Side-chain edits in a minibinder against ParB

The target was the chromosome partitioning protein ParB from Burkholderiaceae, possibly a single domain of it, and the binder was an 82-residue minibinder. Nothing was measured experimentally: all structures and binding effects were computational predictions.

Target sequence: MSTRYSRLIAPDREKFLDLLRREAQNRKKANPGQILSVYQNELAKSYSYSNWSMMHRHVSRMKQSQFDDFCSKVLANLRTNVANISLREQRPKVKCALFSPNIGYVAREFKDGDPQAIVLADATKIKAEMESNDVYYYNAGKVHMHKGYLKSGLFEIPLVAPRSEYLHWIEGFHQVNAAIELGMKVIPVGTSLALAQELKSLVGTANPTGSREQFDFSGCEATVM

Starting design: GHTLRIQKLDDHIRIRVRILEDGRERRLEERLSNDPGYALHALDRIMYQVLSEEDYERFRPSLREIKRFLEEPGEAELVIRF

Structure prediction before any mutation:
Amino acid sequence: MSTRYSRLIAPDREKFLDLLRREAQNRKKANPGQILSVYQNELAKSYSYSNWSMMHRHVSRMKQSQFDDFCSKVLANLRTNVANISLREQRPKVKCALFSPNIGYVAREFKDGDPQAIVLADATKIKAEMESNDVYYYNAGKVHMHKGYLKSGLFEIPLVAPRSEYLHWIEGFHQVNAAIELGMKVIPVGTSLALAQELKSLVGTANPTGSREQFDFSGCEATVM
Amino acid sequence: GHTLRIQKLDDHIRIRVRILEDGRERRLEERLSNDPGYALHALDRIMYQVLSEEDYERFRPSLREIKRFLEEPGEAELVIRF
Repeated sequence: MSTRYSRLIAPDREKFLDLLRREAQNRKKANPGQILSVYQNELAKSYSYSNWSMMHRHVSRMKQSQFDDFCSKVLANLRTNVANISLREQRPKVKCALFSPNIGYVAREFKDGDPQAIVLADATKIKAEMESNDVYYYNAGKVHMHKGYLKSGLFEIPLVAPRSEYLHWIEGFHQVNAAIELGMKVIPVGTSLALAQELKSLVGTANPTGSREQFDFSGCEATVM
Repeated sequence: GHTLRIQKLDDHIRIRVRILEDGRERRLEERLSNDPGYALHALDRIMYQVLSEEDYERFRPSLREIKRFLEEPGEAELVIRF
């Protein structure tokens, strides 16, 4: 499989979607035997969308900064020699782990055996809650370490509990800072299932379905929201 | 009421908590990292665990003062009553 994306002009949404349409056509030409929509859907899935229509709709509606970030990632991927062959192989999901030991020790709102949840948080909103927290601190060495984990495809999910007047921050300042500094726009954040709707209302991303595909939660005993 | 003593020592931070409930006394001593951020967050976690919800909410406003204290260099002691 090959690509001809050696140089690209400044993107707008229509040109970007046409470029992806052309990529699907090129894949069909290289491997005939399926209709075009199969290649379009496979391409969309490689960028964590359920199908082409969902990706098209999201690209058409996302904010300009979100579009610029997404477009840059897709164009960089399409420029490599192996981009088209390895799209499905090489977009590794970030493998997530919950902070699970002694949950009742660190979060009294949780009973033993209470189900946990993961809220897909808007990075700007969770950053604001973190930085306004009474116990917030920045540790450059720890943030650097968590950037290393994240670059290796590993993310330790922060743990918080919403309260009436503040977000109780149990763990995860370093993880959130690392994720933000590496340009993540959505950050998984853990809490109890009972508190998850409150957390989602406070910091939830506008596109949880599309964002979920960027992460691997198979090791997490939690409901993803 | 309750008392928290925070001592900044050469190589660590020592906390001592005295909790008075209905005439009963409970004491706790912990050694924390001398990194101010680590110590502050560990202290908050300990206080959240050992205090009732009502007592924790009475304690929580002190965290900003404690943060400033821990960020100042040098050996010192702070006593918080709540």

The starting design lay against the target's strands and loops, mainly through two helices. On the first, binder Tyr38 and His41 rested on target Tyr137, Arg45 paired with target Glu171, and Tyr48 sat among target Ala107, Arg108, Glu109 and His168. On the second, binder Glu57 and Arg60 met target Tyr166, while Arg60, Leu63 and Arg64 gathered around target Asp134. Each mutant was built on the best design so far, called the baseline, and compared with it. All edits were in the binder, and every residue numbered above 100 belongs to the target.

1. The Tyr38 to Glu mutant was predicted to bind more strongly than the starting design. The tyrosine had leaned on target Tyr137 and Lys142. Glutamate stayed against Tyr137, hydrogen-bonded to Asn139 and formed a salt bridge with Lys142. Matching the lysine's charge probably outweighed the loss of binder Arg64's salt bridge to Asp134. This mutant became the baseline.

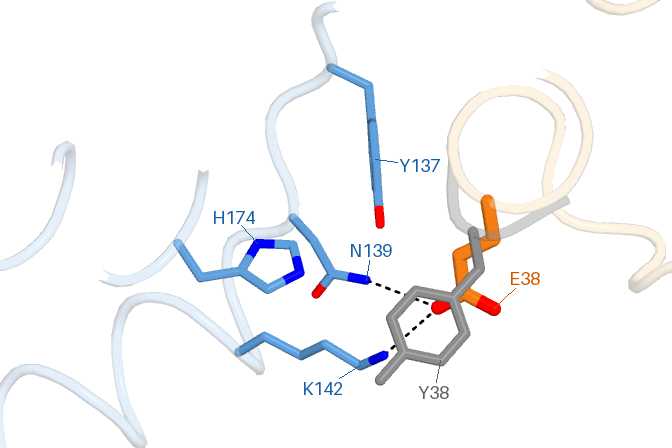
Tyr38 to Glu near target Tyr137, Asn139 and Lys142, with the old side chain gray, the new one orange and target residues blue. Here and below, any dashes link polar atoms that lie close in one sampled model; the text counts only contacts that most of the models share.

2. Following Gly37 to Asp, His41 to Arg and Tyr48 to Arg, predicted binding was greatly reduced. His41 had lain against target Tyr137 and Phe173, and Tyr48 had hydrogen-bonded to Glu109 and Arg163. The mutant could not be placed reliably. Long, charged arginines may have suited these ring sites poorly, but no single edit could be blamed.

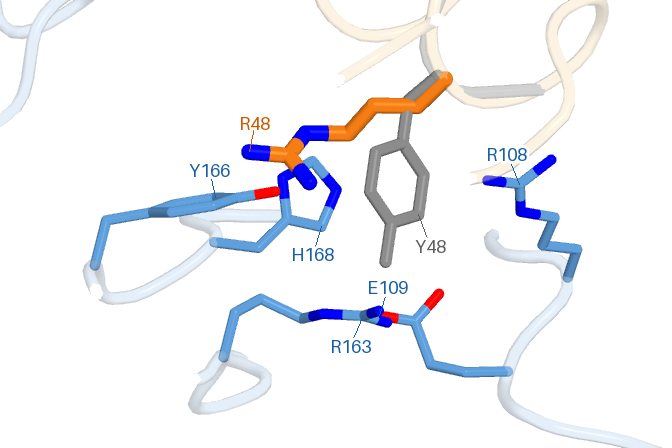
Tyr48 to Arg, laid onto the baseline's pose, near target Arg108, Glu109 and Arg163.

3. Modelling placed Asp35 to Asn, Ser52 to Met and Arg60 to Tyr far below the baseline. The two loop residues had only grazed the target, whereas Arg60 had formed salt bridges with Asp134 and Glu165. Removing its charge was a plausible cause, though no dependable structure emerged to show it.

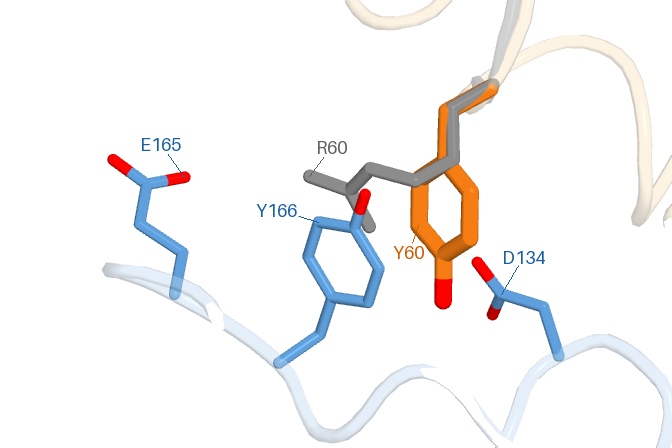
Arg60 to Tyr, superimposed on the baseline's pose, beside target Asp134, Glu165 and Tyr166.

4. The mutant with Gln49 to Ser, Ser52 to Arg and Arg64 to Lys was expected to bind much more strongly than the baseline. Position 49 traded a hydrogen bond to the backbone of target Val106 for packing against Tyr105. Position 52 still only brushed Arg108, and Lys64 made no lasting contact. Nearby, binder Arg45 settled against Ile170 and Tyr48 against Arg108. The smaller serine may have let the helix seat better, although its effect was not isolated. All three edits were carried forward.

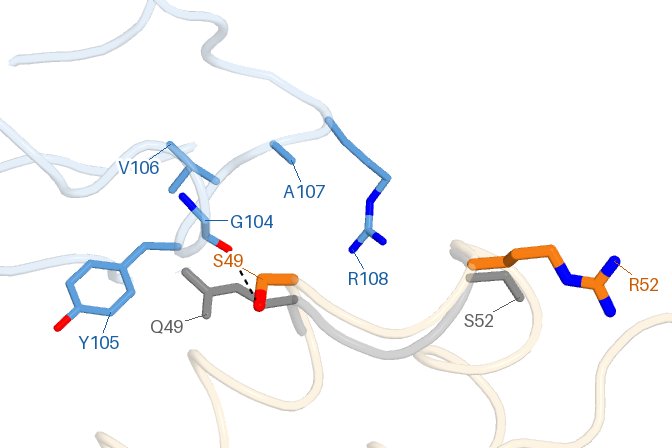
Gln49 to Ser and Ser52 to Arg beside target Tyr105, Val106 and Arg108.

5. Following Gly37 to Pro, computed binding was essentially unaltered. Glycine had scarcely reached target Tyr137, while the proline ring rested on it, and binder Tyr48 gained contact with Ala107. The extra packing apparently added little, and the baseline kept glycine.

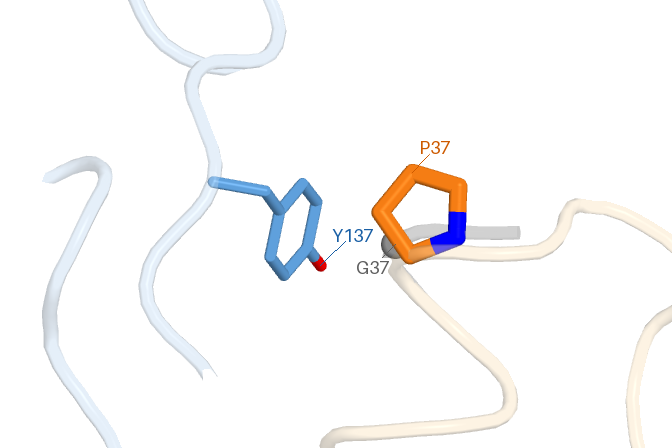
Gly37 to Pro next to target Tyr137.

6. Predictions put Tyr48 to Phe with Glu53 to Asp far below the baseline. Phenylalanine preserved the ring packing but lacked the hydroxyl that had bonded to target Glu109. Asp53 kept the salt bridge to Arg163 and added one to Arg108, while packing elsewhere on Tyr105, Tyr166 and Ile170 was lost. The new charge pairing seemingly could not compensate.

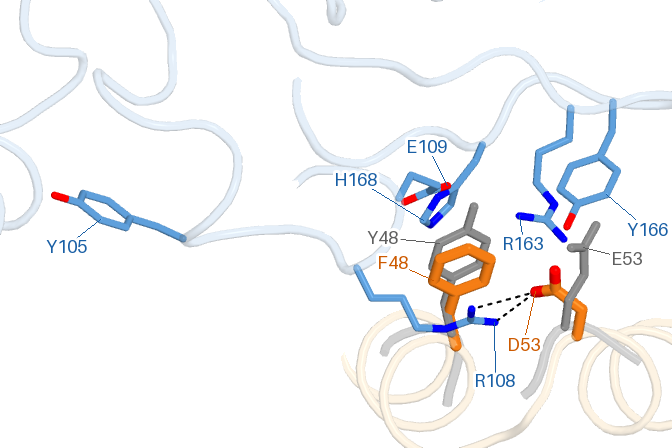
Tyr48 to Phe and Glu53 to Asp among target Arg108, Glu109, Arg163 and His168.

7. The His41 to Gln mutant was predicted to bind much more weakly than the baseline. Histidine had nestled among target Val135, Tyr137 and Phe173 while hydrogen-bonding to the backbone of Trp169. Glutamine retained only the Tyr137 contact. The site appeared to favor a flat ring that could pack and hydrogen-bond at once.

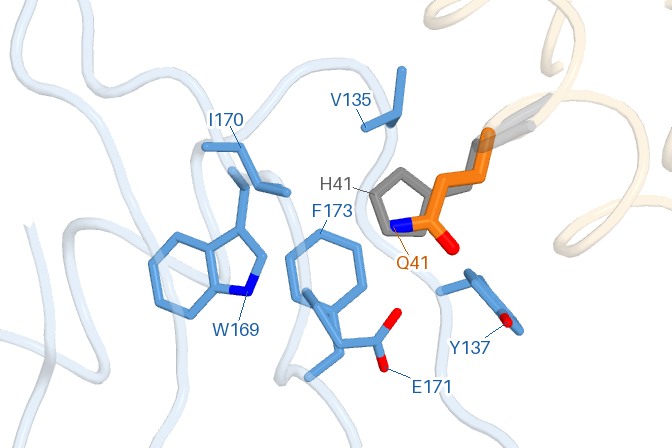
His41 to Gln among target Val135, Tyr137, Trp169 and Phe173.

8. Following Arg45 to Met, modelled binding fell sharply. Arginine had touched target Tyr105 and Ile170, bonded to the Ile170 backbone and paired with Glu171. Methionine offered only packing against His168 and Ile170, which probably left the polar groups of this strand without a partner.

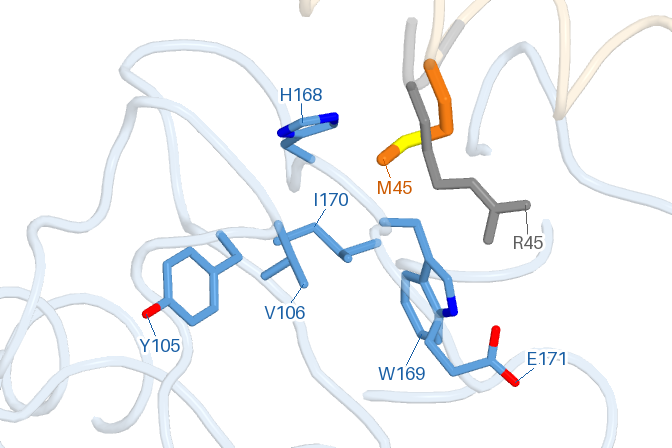
Arg45 to Met beside target His168, Ile170 and Glu171.

9. The calculations ranked Arg60 to Lys, Leu63 to Lys and Lys67 to Ile below the baseline. Lys60 lost arginine's salt bridges to target Asp134 and Glu165 and hardly reached Tyr166. Lys63 kept leucine's packing and paired with Asp134, while position 67 went from marginal contact to nothing steady. A positive charge further along the helix apparently did not replace Arg60.

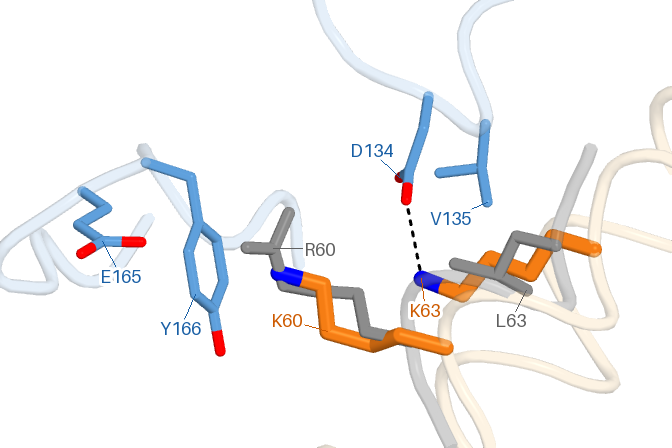
Leu63 to Lys and Arg60 to Lys near target Asp134, Val135, Glu165 and Tyr166.

10. The mutant combining Tyr48 to His and Tyr56 to Val was expected to bind far more weakly than the baseline. His48 kept the backbone hydrogen bond to target Arg108 but lost Glu109, engaging Arg163 and Tyr166 instead. Val56 only skimmed Tyr166, where tyrosine had packed. Both replacements may have been too short to preserve the original fit.

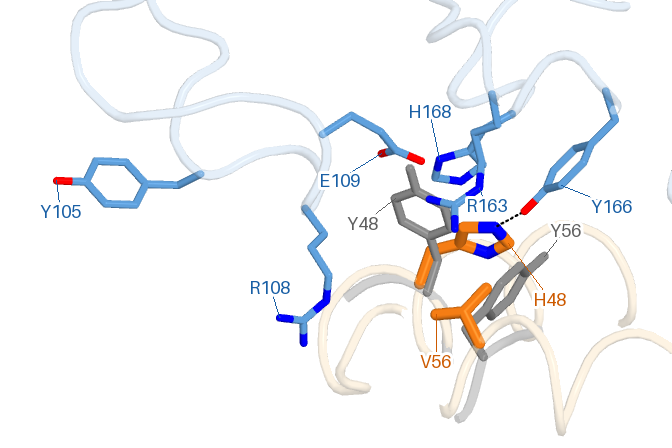
Tyr48 to His and Tyr56 to Val near target Glu109, Arg163 and Tyr166.

11. Following Asp44 to Asn and Tyr48 to Thr, predicted binding was reduced. Position 44 rested on target Val135 as before. Threonine still reached His168 but gave up Arg108 and Glu109, and binder Glu53 lost its salt bridge to Arg163. The missing aromatic ring seemed the likelier cause.

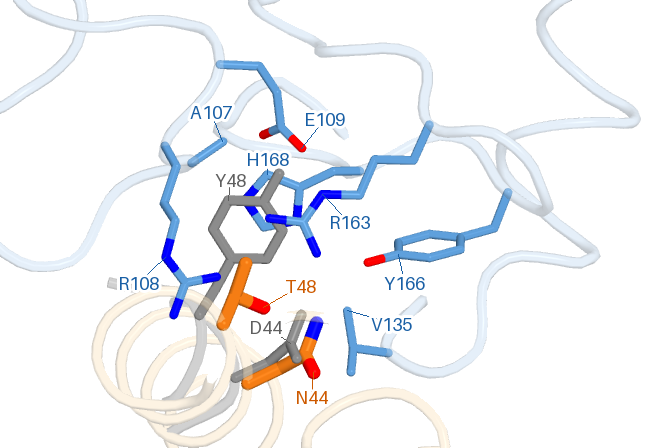
Tyr48 to Thr and Asp44 to Asn with target Arg108, Glu109, Val135 and His168.

12. Modelling put Gly37 to Phe, Tyr48 to Glu and Tyr56 to Ile far below the baseline. No trustworthy arrangement of the complex was found, so the new contacts were unknown. The edits added bulk near target Tyr137 and removed the rings that had met Glu109 and Tyr166. Repulsion between binder Glu48 and target Glu109 may also have contributed.

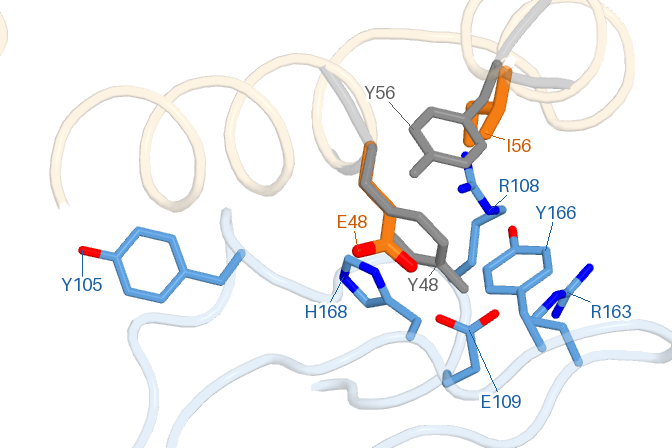
Tyr48 to Glu and Tyr56 to Ile, laid onto the baseline's pose, near target Glu109, Tyr166 and His168.

13. The His41 to Asn mutant was predicted to bind more weakly than the baseline. Asparagine stayed against target Val135 and Tyr137 and bonded to the Val135 backbone, but lost Phe173 and Trp169. Its hold on Val135 might explain why it cost less than glutamine, though neither amide reproduced histidine's contacts.

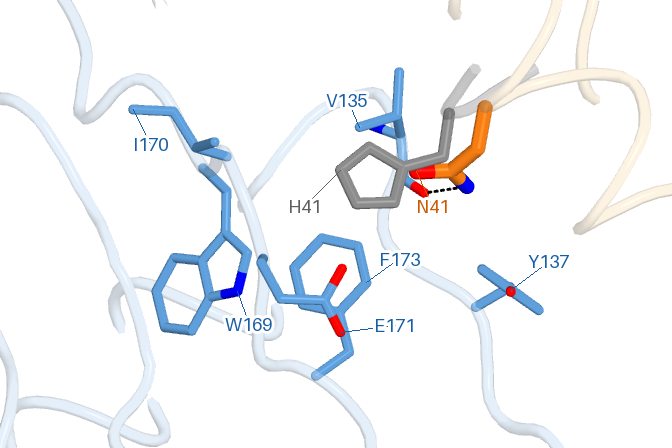
His41 to Asn among target Val135, Tyr137, Trp169 and Phe173.

14. Following Tyr48 to Trp, computed binding dropped steeply. Tryptophan kept tyrosine's partners, including a hydrogen bond to target Glu109, and added Arg163, so its own contacts did not explain the result. Binder Arg45, Ser49 and Tyr56 each lost packing, perhaps because the larger ring shifted the binder.

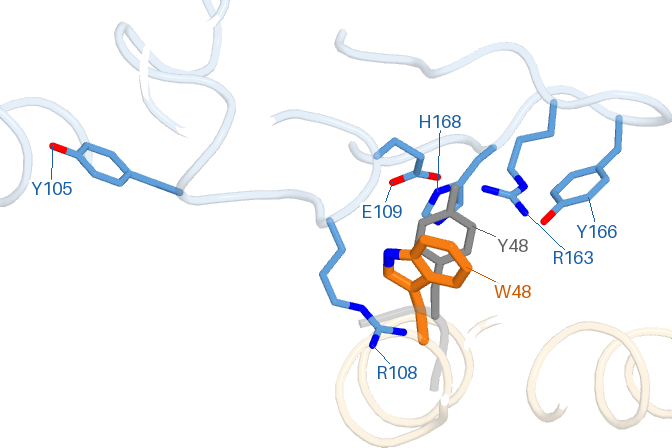
Tyr48 to Trp among target Arg108, Glu109, Arg163 and His168.

15. Predictions ranked Gly37 to Pro, Arg45 to Leu and Glu53 to Asp below the baseline. Proline again rested on target Tyr137, and Asp53 again paired with Arg108 and Arg163. Leucine touched Ile170 but, like methionine, could not bond to its backbone or to Glu171. That loss was a plausible cause, although Asp53 was never tested alone.

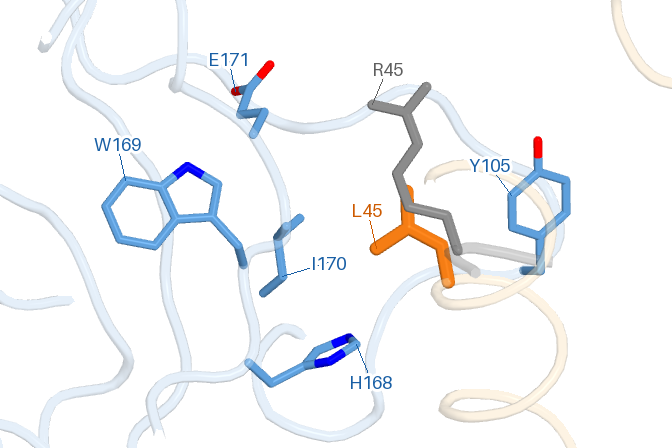
Arg45 to Leu beside target Tyr105, Ile170 and Glu171.

16. The Arg60 to Trp mutant was expected to bind far more weakly than the baseline. It yielded no reliable bound structure. Arginine had lain against target Tyr166 while pairing with Asp134 and Glu165, and a bulky neutral ring presumably could not satisfy that acidic patch. Here the damage could be traced to position 60 alone.

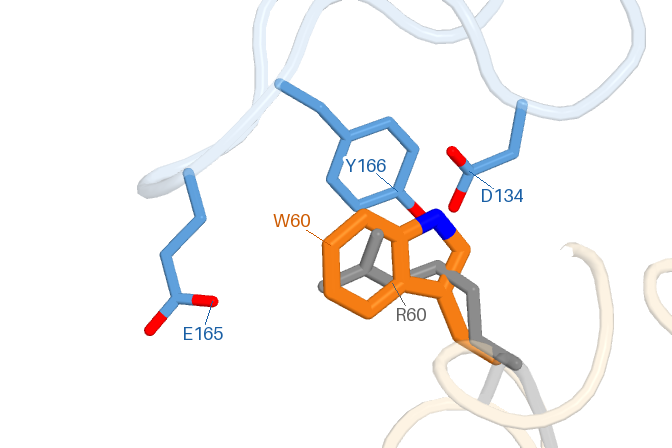
Arg60 to Trp, superimposed on the baseline's pose, beside target Asp134, Glu165 and Tyr166.

17. Following Arg45 to Asn and Leu51 to Ala, predicted binding was enhanced. Asparagine gave up the salt bridge to target Glu171 but kept the hydrogen bond to the Ile170 backbone and added one to His168. Position 51 lost its backbone bond to Arg108, while binder Tyr48, Ser49 and Glu53 gained contacts with Ala107, Lys111 and Arg108, respectively. Hydrogen bonding at position 45 may therefore have mattered more than charge, though neither edit could be credited alone. Both were kept.

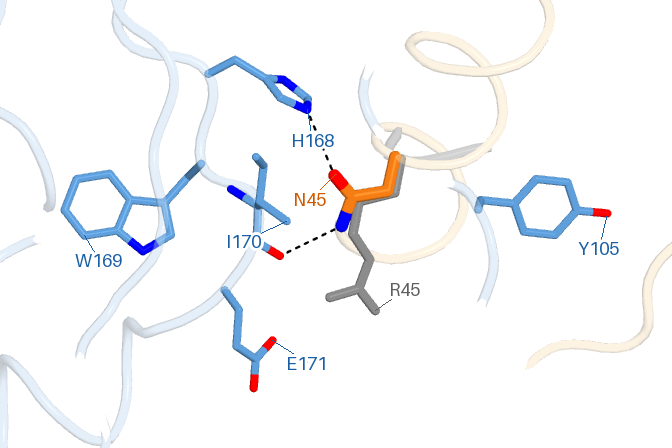
Arg45 to Asn beside target His168, Ile170 and Glu171.

That mutant was the best design overall and was predicted to bind far better than the start. It carried Tyr38 to Glu, Arg45 to Asn, Gln49 to Ser, Leu51 to Ala, Ser52 to Arg and Arg64 to Lys, and its interface was modelled with confidence.

Final design: GHTLRIQKLDDHIRIRVRILEDGRERRLEERLSNDPGEALHALDNIMYSVAREEDYERFRPSLKEIKRFLEEPGEAELVIRF

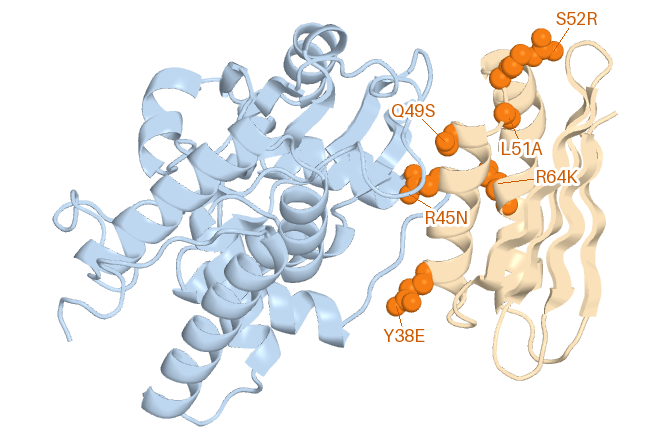
The final complex, with the target pale blue, the binder pale orange and side chains that differ from the start as orange spheres.

Against this target, the predictions favored a first helix anchored by two particular rings. Histidine at binder position 41 combined packing among target Val135, Tyr137 and Phe173 with hydrogen bonding to the strand backbone. Tyrosine at 48 fitted against Arg108 and His168 while bonding to Glu109, and every mutant that replaced it fared worse, even with another aromatic. Around these, the favored design had an acid at 38 facing Lys142, a small residue at 49 beside Tyr105, and a polar side chain at 45 able to bond to the Ile170 backbone, although Ser49 and Asn45 arrived only alongside other edits.

On the second helix, the predictions favored arginine at 60 against the target's acidic patch around Asp134, with binder Tyr56 and Leu63 retained as nearby packing. They argued against amides at 41, purely hydrophobic side chains at 45 and aromatics at 60, and against accepting extra salt bridges at the expense of the central packing and hydrogen bonds.